Edits to a minibinder against a winged helix response regulator

A lone phenylalanine projects from a helix at the edge of the binding site on the target, a two-component transcriptional regulator of the winged helix family from Chroococcales. All structures and changes in binding described here were computed, and none was measured in a laboratory.

Target sequence: MTTRQLFVKNNPIPLTMKEFELLKYLMSHPQKVLSREKILENVWGEGFQGESNVIEVYIRYLRIKIENEDHKRLIHTVRGVGYVLREG

Starting design: MSKKARKALRKARLKARRERFLQRFTEAAAKRGDGLLKFAESLKASEAAKLLYKVARGMVRLSDEDDEDDEEAEAILEKYMNEFFDAIQ

Here is the predicted structure of the unmutated complex.
């Protein structure tokens, strides 16, 4: 089988795995505001030392894939705090 | 049965439905290999992506603690969940 060797911005971790894990975490806690710290801990693991803006990158990819222009926003940013899966 | 007990049973039922869907979703993603990039590309502009959105929206709507039982909404959510897995086979 082909070994996965694509890198995103010099990051060897496959992009789709983290998007999936992030979506799964959000869907596990509907209507709960999840802080950036909790998201990093639960999706990237305790002790993650990479750039904290990684969450914004993967949120953008999720929005592109499941919240196209014909759908109302479902993943909402709570500025200064984190993200929530909610309607409206 | 008390209102408190009914509310607790509703929350447990909805949590179990959510967990069952996410477990199947995890298994489906694992079978496709190569991670989310290829999986997400298969979802792009596809009926499966539209169904996944409807499933996520349904989970959010039904998770409201103040909502009473809504058997019709739960049936609709289950329908979308089944259709999603049919679409990604």
């Amino acid at each position: 089988m082909t070994t996965r060797q694509l890198f995103v911005k010099n990051n060897p971790i496959p992009l789709t795995m983290k998007e999936f894990e992030l979506l799964k975490y959000l869907m596990s806690h509907p209507q709960k505001v999840l802080s950036r710290e909790k998201i990093l801990e639960n999706v990237w693991g305790e002790g993650f030392q990479g750039e904290s803006n990684v969450i914004e990158v993967y949120i953008r990819y999720l929005r592109i894939k499941i919240e196209n222009e014909d759908h109302k926003r479902l993943i909402h940013t709570v500025r200064g705090v984190g993200y929530v899966l909610r309607e409206g | 049965m008390s209102k408190k007990a009914r509310k607790a049973l509703r929350k447990a039922r909805l949590k179990a439905r959510r967990e069952r869907f996410l477990q199947r979703f995890t298994e489906a993603a694992a079978k496709r290999g190569d991670g989310l990039l290829k999986f997400a590309e298969s979802l792009k502009a596809s009926e499966a992506a539209k169904l996944l959105y409807k499933v996520a929206r349904g989970m959010v709507r039904l998770s409201d603690e103040d909502d009473e039982d809504d058997e019709e909404a739960e049936a609709i959510l289950e329908k979308y969940m089944n259709e999603f897995f049919d679409a990604i086979q």

In the starting model, helix 1 of the 89-residue binder lay along the target helix bearing that phenylalanine, F20, and M27. Helix 2 reached from target L23 to L74 and E87, and the binder's intervening loop touched target T16 and F20.

Trial 1. L37K/K50M/V60I underperformed the starting design in silico. Loop residue 37 lost target T16, while on helix 2, M50 settled against target H71 and I60 added target L74. The lost loop contact or the extra bulk at 60 may have outweighed these gains.

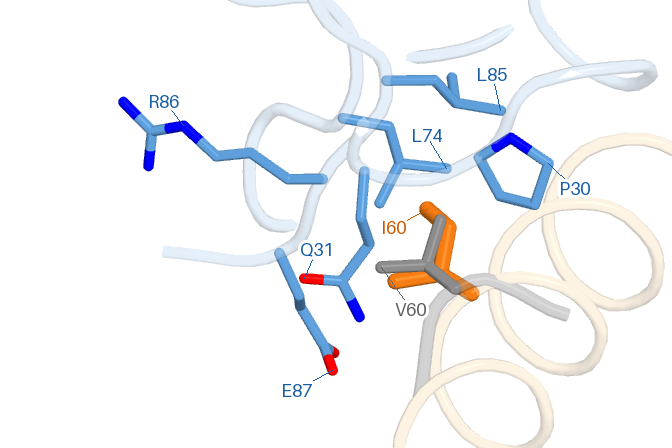
V60I among target Q31, L74, L85 and R86, with the old side chain gray, the new one orange and target residues blue. These views use one predicted model apiece and draw its polar contacts as dashes; the text counts only contacts that most of the models share.

Trial 2. L22I/L37I/M59E fell far behind in silico, and no reliable pose emerged. Binder L22 and M59 had both rested against target M27, and L37 against T16. Placing a charge beside the nonpolar M27 was plausibly costly, although either isoleucine could have contributed.

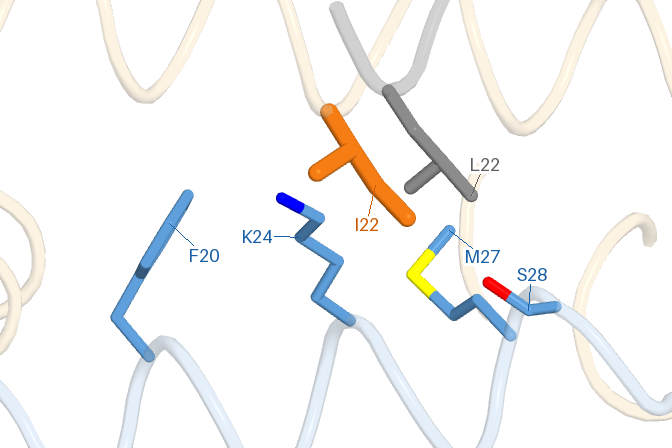
L22I laid onto the earlier pose, near target F20, K24, M27 and S28.

Trial 3. L36T/A56L/A75E also underperformed computationally. The binder docked differently, with loop residue 36 no longer touching target F20 and L56 on helix 2 lying against target M27. Position 75, on helix 3, stayed outside the interface. The altered docking obscured which edit mattered.

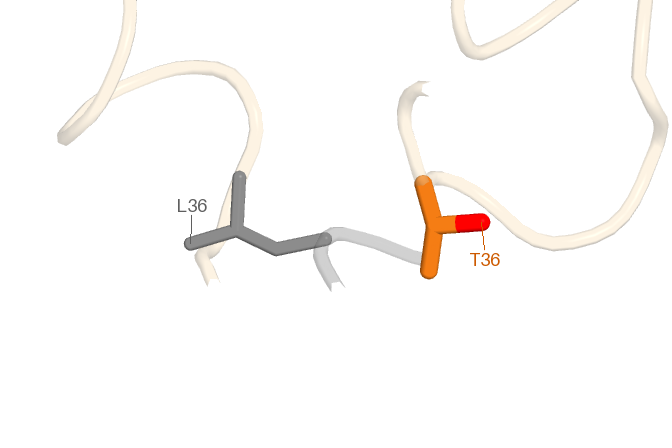
L36T, with the old binder laid onto the new pose and no target residue close enough to draw.

Trial 4. K38R/V60A/D64N outperformed the starting design in silico and became the running best. The loop arginine reached target P14, where lysine had made no steady contact. A60 kept its backbone hydrogen bond to target Q31 and its contacts with L85 and R86, suggesting that a small side chain sufficed. N64, like the aspartate, only grazed Q31.

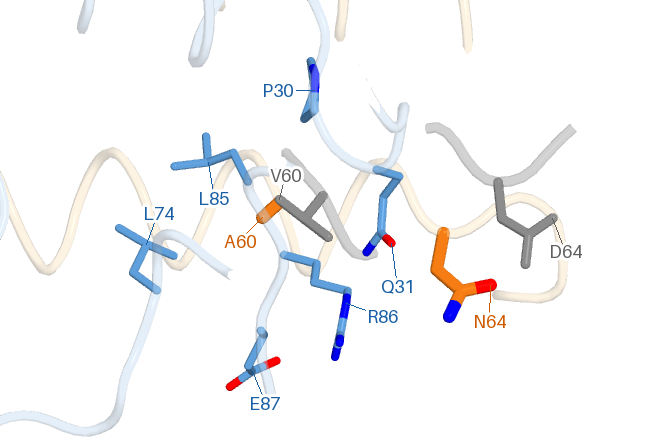
V60A and D64N near target Q31, L85 and R86.

Trial 5. R18K/Y53L underperformed the running best by a wide margin in silico. R18 on helix 1 had touched target S28 and P30, while Y53 had lain against target I66, E67, H71 and L74 and hydrogen-bonded to the K72 backbone. The variant could not be placed reliably, perhaps because leucine offers neither ring nor hydroxyl.

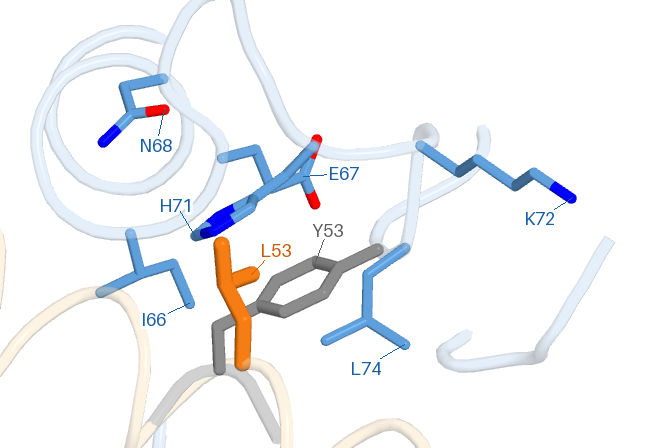
Y53L laid onto the earlier pose, near target I66, H71, K72 and L74.

Trial 6. With A45Y/S46D/Y53F, predicted performance declined. F53 retained target I66, E67 and L74 but lost H71 and the bond to K72, which suggests a role for the hydroxyl. However, D46 also gave up target P12, which the larger Y45 still only brushed.

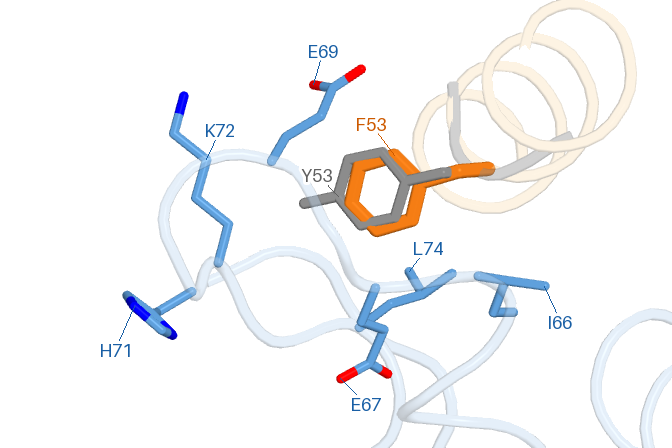
Y53F beside target I66, E67, H71, K72 and L74.

Trial 7. F25I/M59F performed about as well as the running best in silico and was not kept. I25 on helix 1 still met target F20, and F59 extended from target M27 to P30, amid gains and losses elsewhere. Both positions appeared to tolerate another hydrophobic side chain.

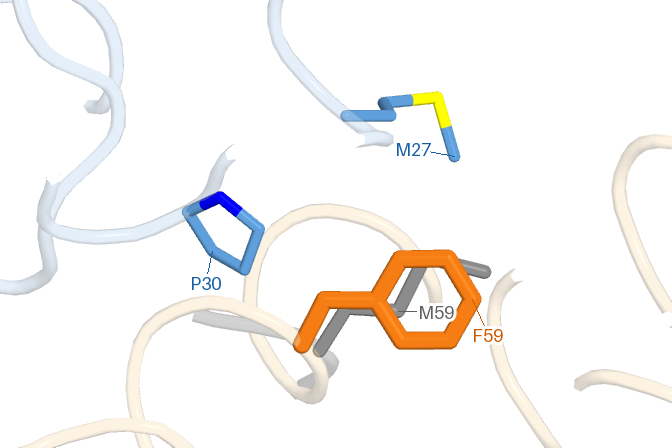
M59F beside target M27 and P30.

Trial 8. F25S/L37V/Y53H underperformed severely in silico, yielding no credible pose. The edits shrank the side chains that had met target F20 and L15, and put a smaller, more polar ring at 53. The combined loss of nonpolar surface was a likely cause.

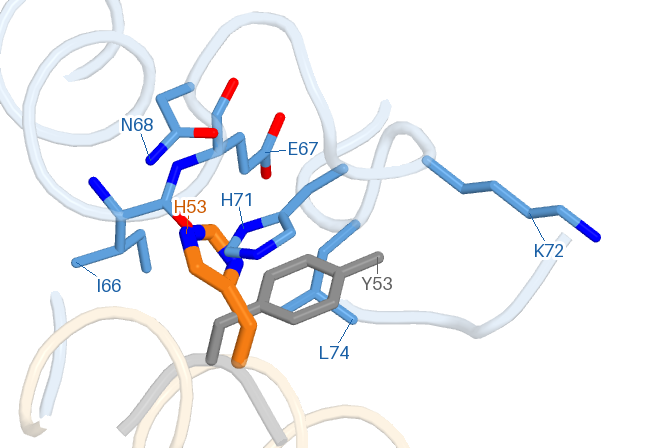
Y53H laid onto the earlier pose, near target I66, H71, K72 and L74.

Trial 9. A5E/L36Q outperformed the running best in silico and was carried forward. Position 5 on helix 1 had no steady target contact before or after, and residue 36 lost both target F20 and a backbone hydrogen bond with L15. Binder N64 settled against target Q31, but the contacts did not readily explain the gain.

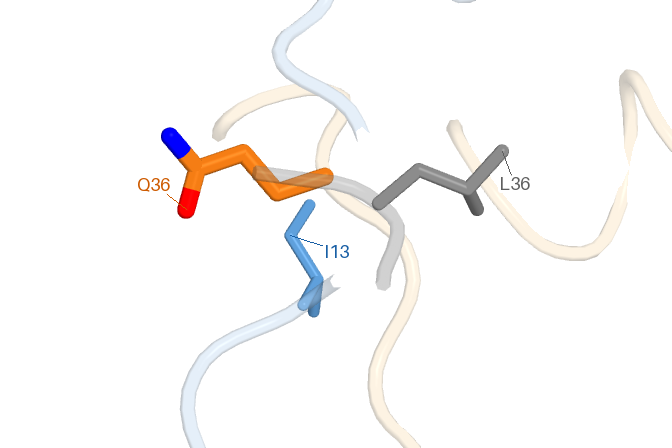
L36Q near target I13, with the old binder laid onto the new pose.

Trial 10. L22I/R32K/G35L brought a steep computed decline. I22 held target K24 and M27 but lost S28, and in the shifted pose binder T26 no longer hydrogen-bonded to K24. In the loop, L35 gained target M17 and K32 remained uninvolved. Branching close to the backbone at 22, or the loss of a flexible glycine, may have been responsible.

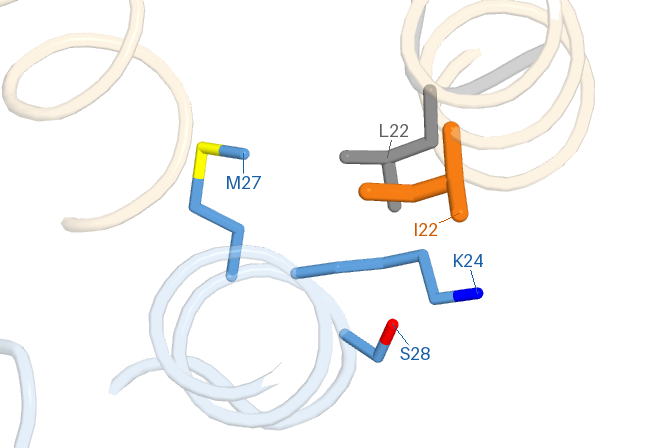
L22I beside target K24, M27 and S28.

Trial 11. A49K/A56M/S63A, all on helix 2, outperformed the running best in silico and replaced it. Where alanine had touched only target M27, M56 spread across L23, M27, I66, L74 and I75. A63 added target Q31 to P30, while K49 made only glancing contacts. A flexible methionine filling this hydrophobic hollow was the likeliest benefit, though it was not tested alone.

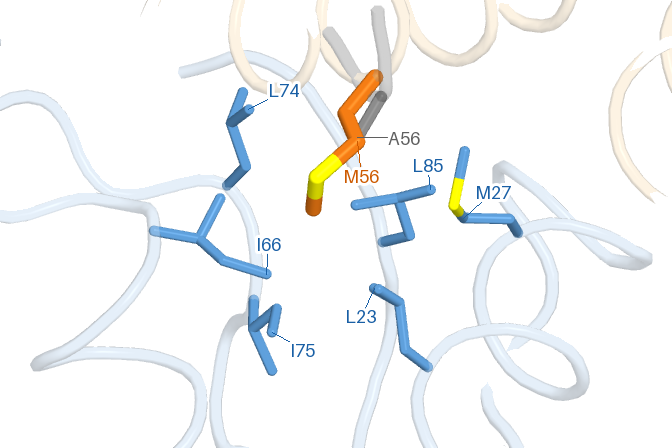
A56M among target L23, M27, I66, L74 and I75.

Trial 12. F39E/K50M left predicted performance essentially unchanged and was not adopted. The pose moved, with loop residue 39 skimming target P12 instead of I13, and residue 50 still lacked a steady partner. Neither side chain seemed to contribute much at this stage.

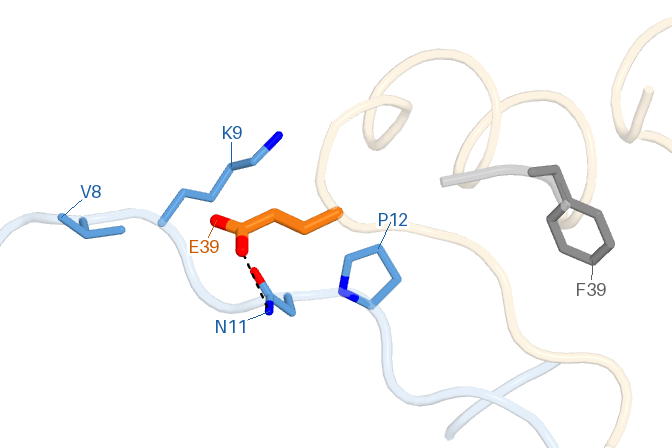
F39E near target N11 and P12, with the old binder laid onto the new pose.

Trial 13. A45Y/M56W lagged far behind the running best in silico. W56 kept the methionine's partners and added target L85, while Y45 made only faint contacts. The pose shifted and the salt bridge from binder R61 to target E87 broke, suggesting that the rigid indole was too bulky for the hollow.

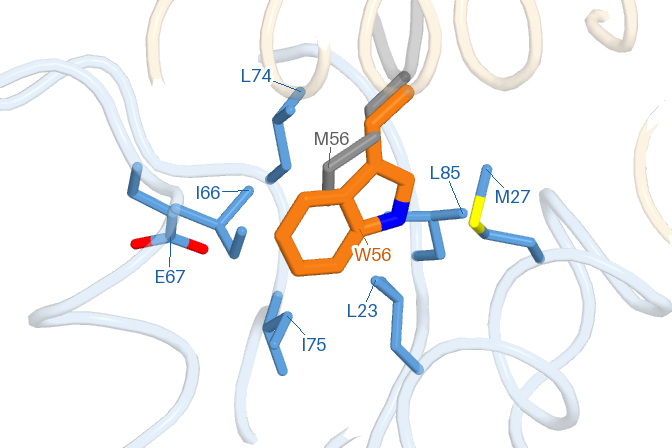
M56W among target L23, M27, I66, L74, I75 and L85.

Trial 14. S42L/K49M/M56W likewise underperformed heavily in silico. W56 traded target I75 for L85, while residues 42 and 49 shed weak contacts. Once again the pose shifted and binder A63 lost target Q31. A similar result with different accompanying edits strengthened the case against tryptophan.

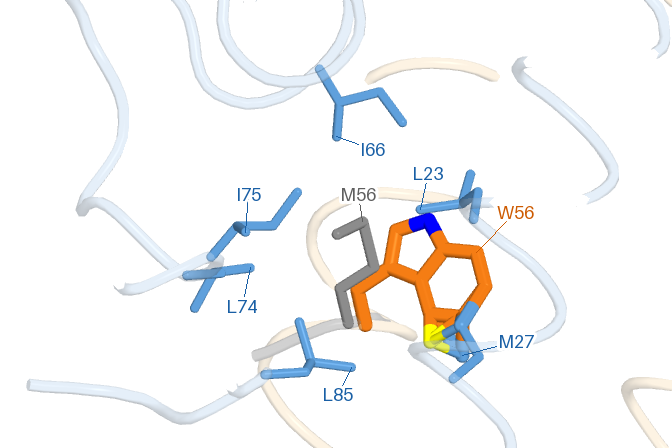
M56W near target L23, M27, I66, L74 and L85.

Trial 15. F25L/A29R outperformed the running best in silico and was retained. L25 kept target F20 but released L23. R29, also on helix 1, stayed against F20 and added hydrogen bonds to the target backbone at L15 and T16, which alanine's methyl could not form. In the shifted pose, binder Q36 and F39 hydrogen-bonded to target L15 and N10, so the gain may have come from securing this target loop.

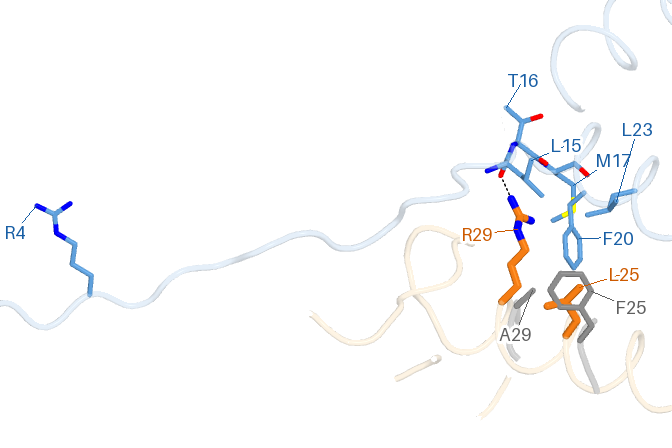
A29R and F25L near target L15, T16, F20 and L23.

Trial 16. L22T/Y53I underperformed sharply in silico. T22 retained only target K24, losing M27 and S28. I53 met target I66 but gave up H71, L74 and the bond to K72. The pose moved and hydrogen bonds to target L15 and N10 disappeared, consistent with both helices losing an anchor.

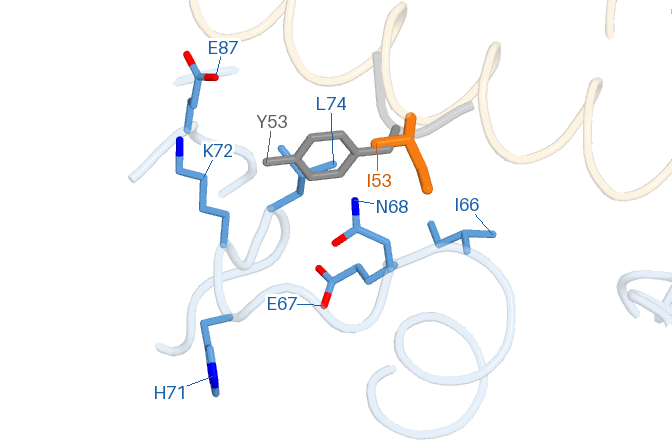
Y53I near target I66, H71, K72 and L74.

Trial 17. R38N/A40Q underperformed the running best in silico. R38 had rested on target N11 and A40 had grazed N10, but neither replacement found a steady partner. Binder Q36 also lost its bond to target L15, so the long arginine may have helped hold the two loops together.

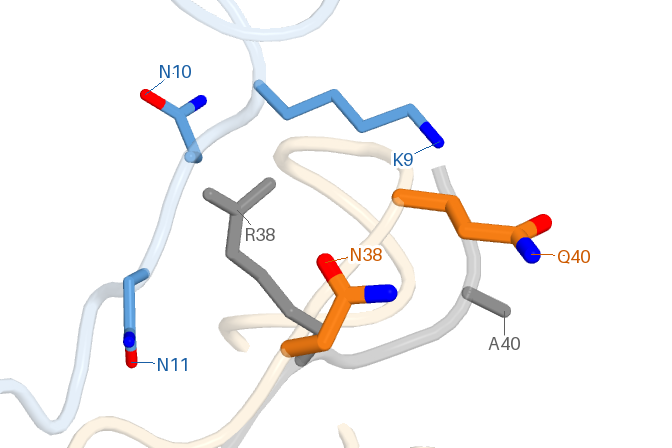
R38N and A40Q near target K9, N10 and N11.

The overall best was the design from trial 15, which combined the edits of trials 4, 9, 11 and 15. It far outperformed the starting design in silico, with a confidently predicted interface.

Final design: MSKKERKALRKARLKARRERFLQRLTEARAKRGDGQLRFAESLKASEAKKLLYKVMRGMARLANEDDEDDEEAEAILEKYMNEFFDAIQ

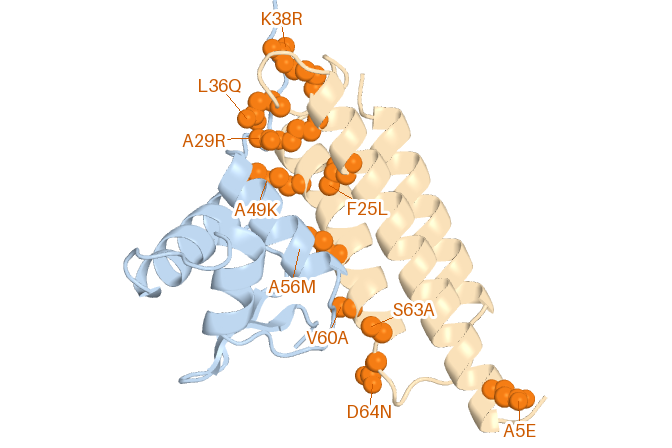
The final complex, with the target pale blue, the binder pale orange and side chains that differ from the start as orange spheres.

Because edits always came in groups, preferences at single positions remain inferences. The predictions favor a hydrophobic centre around target L23, M27 and I66, with a flexible methionine at binder position 56, leucine at 22 and a sizeable nonpolar residue at 59. They also favor tyrosine at 53, whose ring can lie on target H71 and L74 while its hydroxyl reaches the K72 backbone. Every variant that replaced L22 or Y53 underperformed.

At one edge, the models favor a hydrophobic residue at binder position 25 against target F20, arginine at 29 for the L15 and T16 backbone, and Q36 and R38 along the target loop around N11. At the other, they favor small residues at 60 and 63 near target Q31, with binder R61 paired to target E87. They argue against tryptophan at 56, isoleucine or threonine at 22 and, more tentatively, a negative charge at 59 or serine at 25.